The HNH domain-containing protein from a marine sediment metagenome poses an awkward chemical problem. Its largely helical site mixes exposed hydrophobic side chains with arginines and acidic residues, so a binder has to cover the greasy parts without burying charges that have no partner.

The target sequence is: MKIKIDPLDKLVAKYIKLRDKWCQRCSGTSGLQTAHFHSRRKRSVRYDEDNLCLLCFGCHSYLDGNPLEKVEFFKQRLGDRFDFLVARANRPAKPDKSAIALYLKERIKEME

The starting binder is a 112-residue nanobody: EVQLVESGGGLVQAGGSLRLSCVASGIILSESTNAWYRQPPGNERDWVATIRNDKTHYADSVKGRFTVSRDNAKNTLYLQMNSLEPEDTATYYCWDQSSHIWGQGTLVTVSS

Co-folded model of the target and the binder:
Amino acid sequence: MKIKIDPLDKLVAKYIKLRDKWCQRCSGTSGLQTAHFHSRRKRSVRYDEDNLCLLCFGCHSYLDGNPLEKVEFFKQRLGDRFDFLVARANRPAKPDKSAIALYLKERIKEME
Amino acid sequence: EVQLVESGGGLVQAGGSLRLSCVASGIILSESTNAWYRQPPGNERDWVATIRNDKTHYADSVKGRFTVSRDNAKNTLYLQMNSLEPEDTATYYCWDQSSHIWGQGTLVTVSS
Repeated sequence: MKIKIDPLDKLVAKYIKLRDKWCQRCSGTSGLQTAHFHSRRKRSVRYDEDNLCLLCFGCHSYLDGNPLEKVEFFKQRLGDRFDFLVARANRPAKPDKSAIALYLKERIKEME
Repeated sequence: EVQLVESGGGLVQAGGSLRLSCVASGIILSESTNAWYRQPPGNERDWVATIRNDKTHYADSVKGRFTVSRDNAKNTLYLQMNSLEPEDTATYYCWDQSSHIWGQGTLVTVSS
């Protein structure tokens, strides 16, 4: 089953691009994509800032093909927050999209 | 059952201060992102402040006047509101990202 990209996915991607600026694995600036640690199927963390980072195409593809290295990458990046992210992902919850959008729009405005 | 209960609202003169509290049960606030939102009478809900770990963020309209904090031992989120203005009149809501649950709100009325 394919997951449709919704307007809030696009909004959080814009925020992550402003936050991270370049590939978080190799520091490259070309072919940048927003990468998820937990897939969009994990609704409780779909729009969660800690679940997302900016990666170039090469690094994104590499980590998706190497799950153990992907885990280690996100553990190192998040530190103590990694276990908190896992806990949030395992809690079933329906995201409040309007609350998240209000926050992200204000944060984006501040960063632009 | 997850529950967020706000308190501390009331009537206050312009220039005054209030401290809002949000006590959480059924979740651990420190594992999540927590936020305050407000809904002025007859208007849409607006984002006010967010805390995640040690990092805080504020809407432009409240920067320098409001402080969000969290007491992890009491599982309680706070909003210290100083230099209150009539435009701060609203129902203030506590929100938790991991559960996507809102509190019932506490009314703040600022008289001139």

All structures and binding outcomes here are computed predictions, and none comes from an assay. Numbering runs sequentially along each chain and follows no antibody scheme. Every change is made in the binder, and each variant is built on and compared with the best design so far, called the reference.

## S30F and E31Q

In CDR1, S30 only grazes target F84, while E31 rests against it and hydrogen-bonds through its backbone to target R88. With both changes, predicted binding improves greatly, and this variant becomes the reference.

F30 now packs against target F84, Q31 keeps the old contacts, and binder W95 gains contact with target D96. Pairing two aromatic rings is a plausible explanation, though removing the acid may also matter.

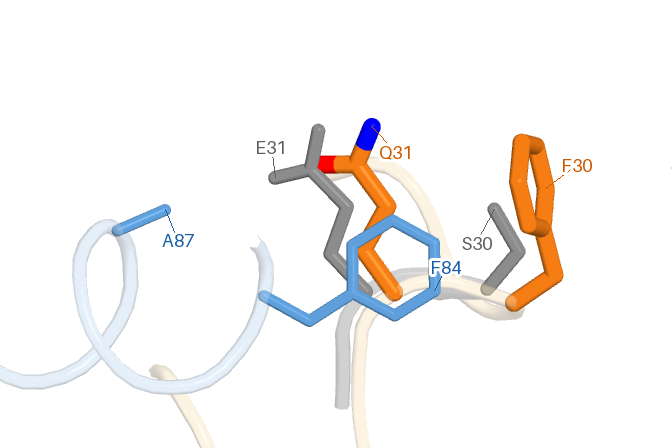
S30F and E31Q near target F84 and A87, with old side chains gray, new ones orange and target residues blue. Dashes in these pictures mark polar contacts in a single prediction; the text goes by what most predictions agree on, which may be fewer bonds.

## I27E and T50V

I27 in CDR1 brushes target R91, and T50 in CDR2 sits against target Y103. Predicted affinity falls sharply, so neither change is kept.

The variant has no reliably modelled binding position. Losing either the isoleucine's hydrophobic bulk or the threonine's hydroxyl could be responsible.

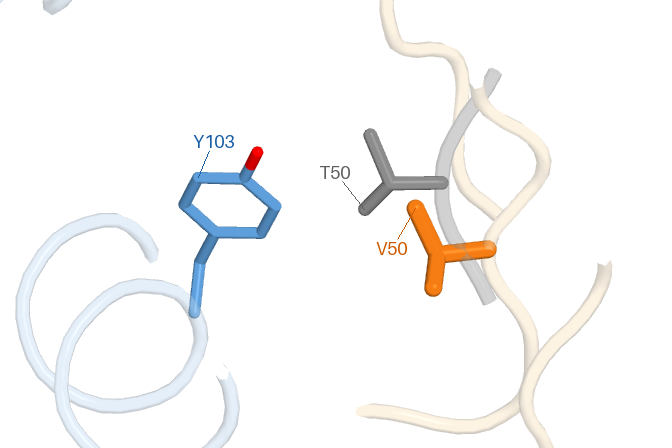
T50V beside target Y103.

## R52Y

R52 in CDR2 forms salt bridges with target E49 and D50, but also lies near the positive charges of target R19 and R81. The R52Y variant is predicted to bind far less tightly than the reference, and R52 stays.

No convincing complex emerges. In this background, the salt bridges are probably worth more than any relief from charge repulsion.

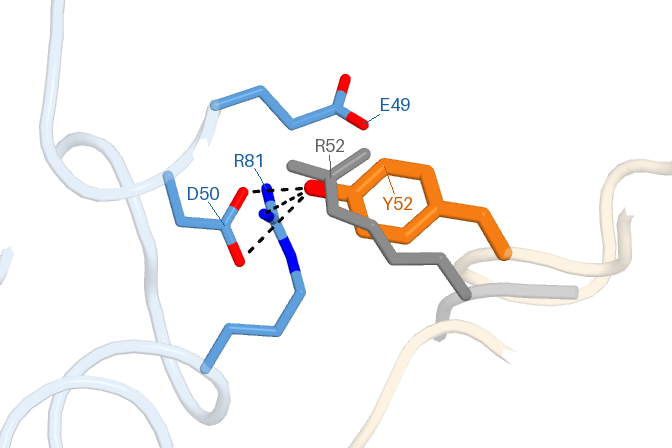
R52Y among target E49, D50 and R81.

## H57Y

H57 in CDR2 lies against target R107. With tyrosine there, the target is expected to be held more tightly, and H57Y joins the reference.

The partner is still target R107. A larger aromatic face likely suits the arginine's flat, positively charged end.

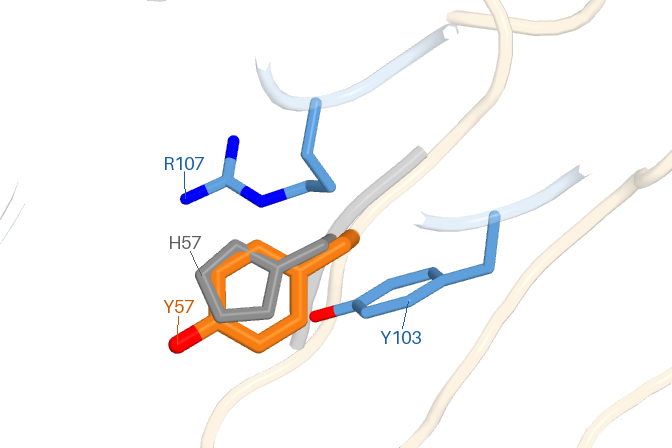
H57Y beside target Y103 and R107.

## T33W and R52Y

T33 in CDR1 has no consistent target contact, while R52 pairs with target E49 and D50. The computed outcome is a gain in binding, and both changes carry forward.

W33 packs against target E49. Y52 hydrogen-bonds to target D50 and R88 and leans on target R81. Since R52Y fares badly in the earlier background, it seems to need support, perhaps from W33 covering the acid that the arginine leaves behind. Binder Y57 is also new since that attempt.

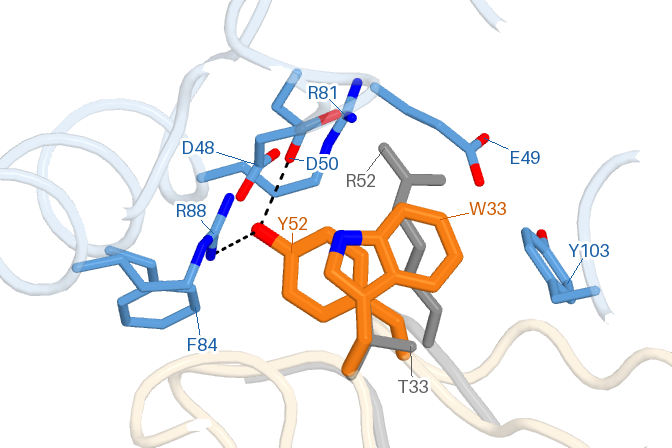
T33W and R52Y among target D48, E49, D50, R81 and R88.

## W33H and H100V

W33 covers target E49. H100 in CDR3 lies along target K94 and P95 and hydrogen-bonds to the backbone of target D96. Together, the changes appear to disfavor binding in the prediction, and both are dropped.

H33 trades packing for a hydrogen bond to target E49. V100 keeps its packing but loses the backbone bond, and binder W102 no longer packs against target D96. Either the smaller ring or the missing polar group could explain the loss.

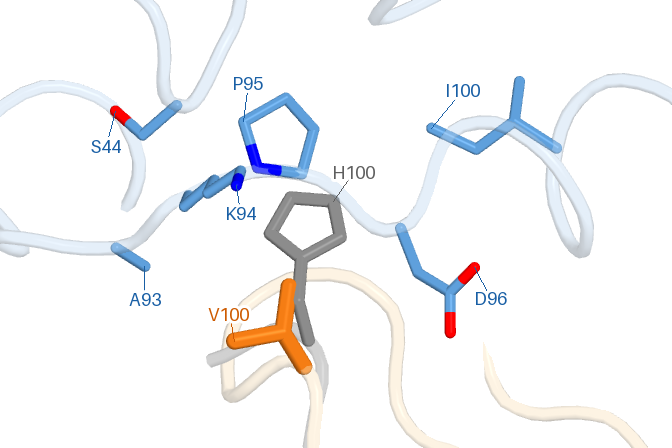
H100V beside target K94, P95 and D96.

## F30I and S32K

F30 rests on target F84, and its CDR1 neighbor S32 skims target R88. Modelled binding worsens greatly with this pair, so the reference stands.

Neither new residue makes a lasting contact, and binder Q31 and Y52 both lose their hydrogen bonds to target R88. The lysine may repel that arginine, while isoleucine may lack the ring's reach.

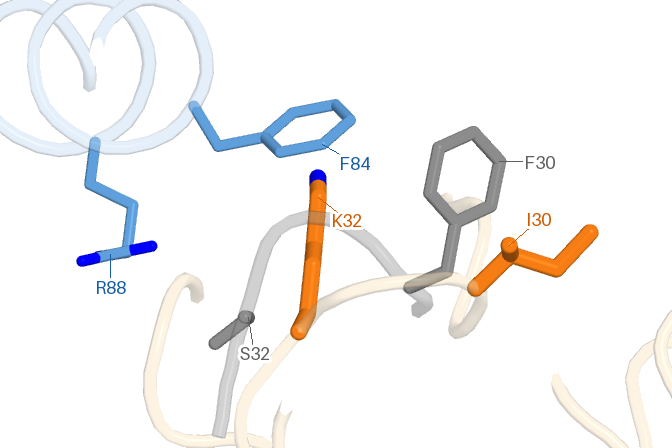
F30I and S32K near target F84 and R88.

## G26Y and Y57T

G26 in CDR1 makes a backbone hydrogen bond to target R91, and Y57 covers target R107. Predicted affinity declines, and the variant is set aside.

Y26 only brushes target R91, T57 hardly reaches target Y103 and R107, and binder T50 loses its packing on target Y103. Contacts thin out at both sites, so either change may contribute.

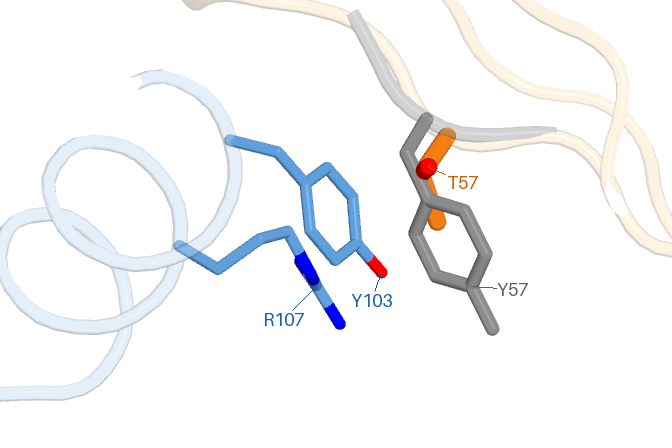
Y57T beside target Y103 and R107.

## T50I

T50 sits against the ring of target Y103. The T50I variant is computed to bind far less tightly than the reference, so threonine stays.

There is no dependable pose to inspect, but this time the change is isolated. Valine also appears in a much weaker variant despite matching threonine's size, which suggests that the hydroxyl matters.

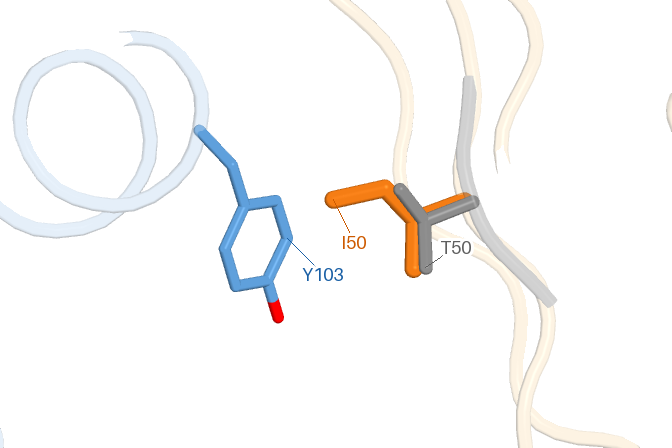
T50I beside target Y103, with the variant laid onto the reference's pose.

## S99V

S99 in CDR3 makes only glancing contact with target R91 and A93. With valine there, the target is expected to be held far more weakly, and the change is not adopted.

The binder cannot be placed with confidence, and the serine's sparse contacts do not explain why. A branched side chain might disturb the loop's shape.

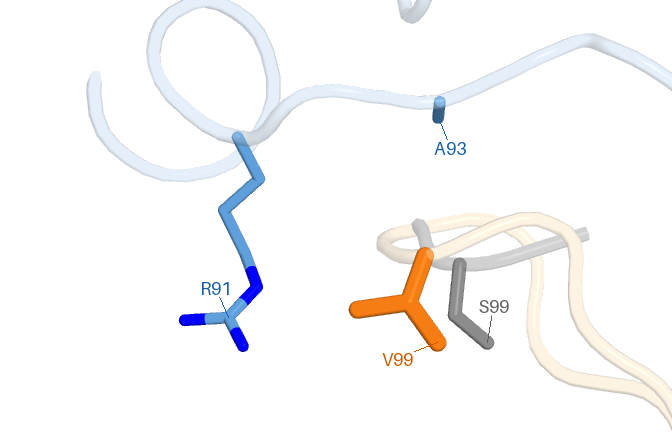
S99V near target R91 and A93.

## S32G and Y57W

S32 lightly touches target R88, and Y57 lies against target R107. The predicted outcome is no real change in binding, so the reference is retained.

G32 and W57 keep those same contacts. Binder W33 shifts from target E49 to Y103, binder Q97 meets target R88, and binder H100 hydrogen-bonds to the backbone of target S44. The rearrangement apparently brings no net benefit.

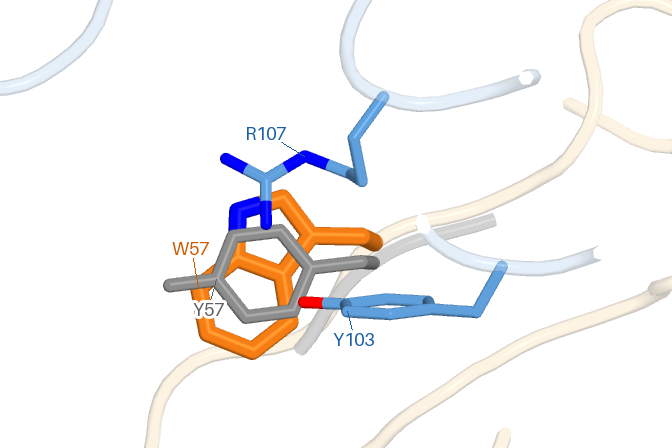
Y57W beside target Y103 and R107.

## S32D and Y57L

The starting point is again S32 at the edge of target R88 and Y57 on target R107. Taken together, these changes appear to strongly disfavor modelled binding, and neither is kept.

No trustworthy pose results. Leucine removes the aromatic face, and aspartate might upset CDR1, however attractive an acid near an arginine looks.

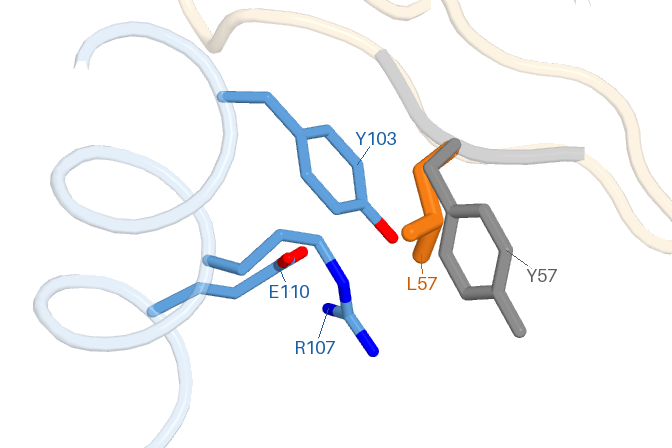
Y57L near target Y103, R107 and E110, with the variant laid onto the reference's pose.

## Y57W and H100N

Y57 contacts target R107, while H100 packs along target K94 and P95 and bonds to the backbone of target D96. Predicted binding improves, making this variant the reference.

W57 stays on target R107. N100 hydrogen-bonds to the backbone of target K94 and packs against target D96, where binder W102 loses its packing. Binder W33 gains a hydrogen bond to target D48, and binder Q97 reaches target I100. Because Y57W is neutral alongside S32G, the asparagine may be the larger contributor, but no variant tests it alone.

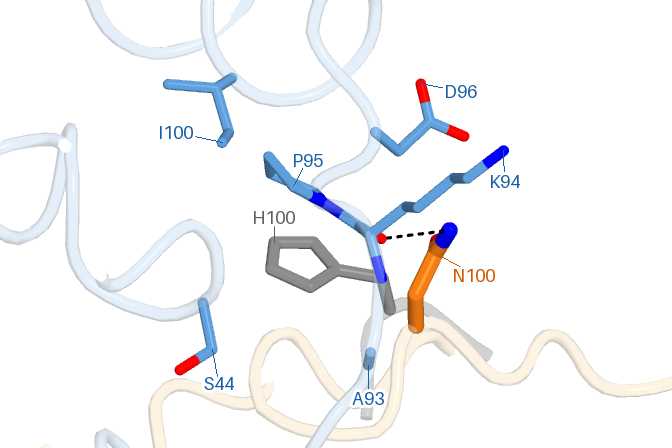
H100N beside target K94, P95, D96 and I100.

## S32T and S98T

S32 grazes target R88, and S98 in CDR3 packs against the same arginine. Computed affinity drops steeply, so both serines remain.

The complex has no well-defined pose. Each change adds just a branching methyl group, hinting at tight space or a sensitive backbone at one or both positions.

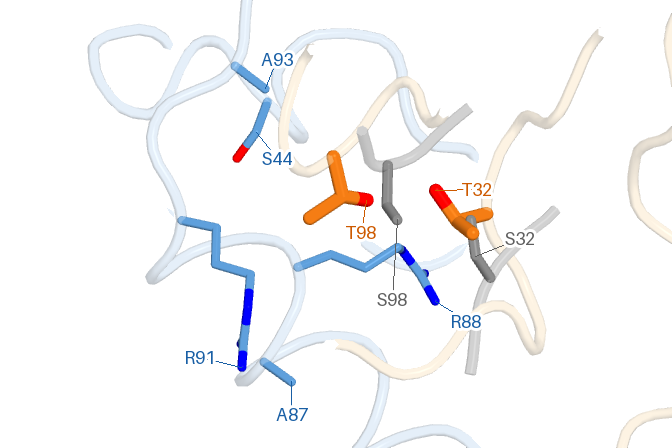
S32T and S98T around target A87, R88 and R91.

## S32F and W57D

S32 borders target R88, and W57 covers target R107. This variant is predicted to bind far less tightly than the reference and is discarded.

No credible binding position is found. Phenylalanine may crowd CDR1, and a possible salt bridge from aspartate may be a poor substitute for a broad ring.

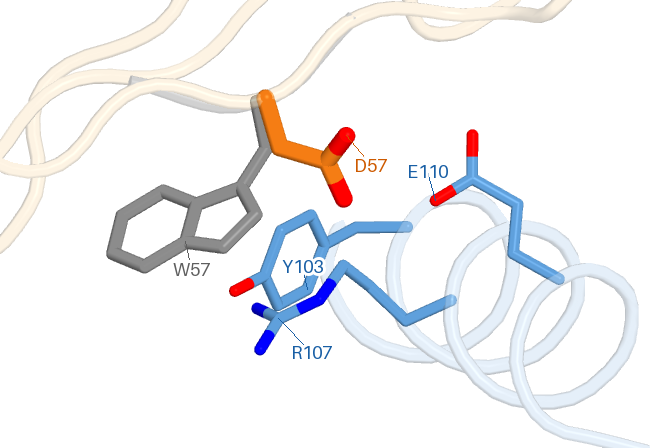
W57D near target Y103, R107 and E110, with the variant laid onto the reference's pose.

## F30N and S98Y

F30 packs against target F84, and S98 against target R88. With these changes, the target is expected to be held more weakly, so the reference stands.

N30 scarcely reaches target F84, while Y98 contacts both target R88 and R91. Binder W33 swaps its hydrogen bond to target D48 for packing. The lost aromatic contact may outweigh anything the tyrosine adds, though the two effects cannot be separated.

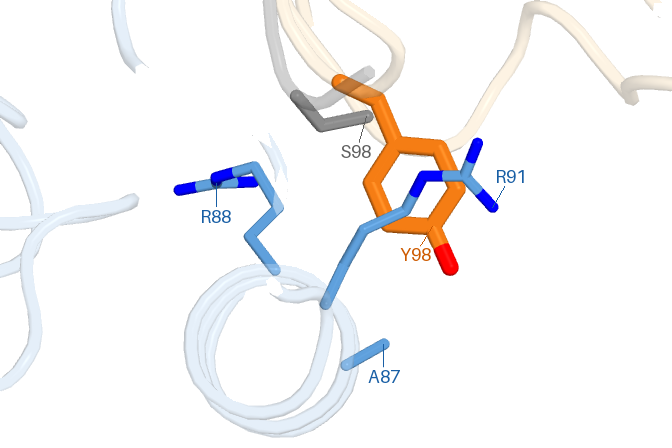
S98Y near target A87, R88 and R91.

## What the predictions favor

The best design carries S30F, E31Q, T33W, R52Y, H57W and H100N, and is predicted to bind far better than the starting nanobody.

Its sequence is: EVQLVESGGGLVQAGGSLRLSCVASGIILFQSWNAWYRQPPGNERDWVATIYNDKTWYADSVKGRFTVSRDNAKNTLYLQMNSLEPEDTATYYCWDQSSNIWGQGTLVTVSS

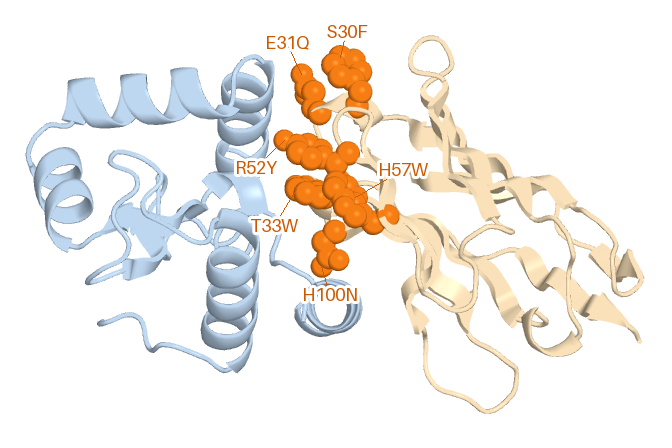
The final complex, with the target pale blue, the binder pale orange and side chains that differ from the start as orange spheres.

The predictions favor aromatic side chains across CDR1 and CDR2: phenylalanine at 30 against target F84, tryptophan at 33 by target D48 and E49, and tyrosine or tryptophan at 57 against target R107. Tyrosine at 52 links target D50 and R88, but is favored only in a background with W33 and one of those larger rings at 57. Binder position 100 seems to suit a polar side chain that can bond to the backbone of the target loop.

Unchanged framework residues supply much of the remaining interface. Binder Y37, W47 and W102 together cover target A99, L102 and Y103, and binder K63 pairs with target E110.

The predictions also favor keeping binder T50 and S99, where hydrophobic replacements are costly. Less certainly, because the evidence comes from paired changes, they argue against anything larger than serine at binder position 32 and against giving up the rings at 30 and 57.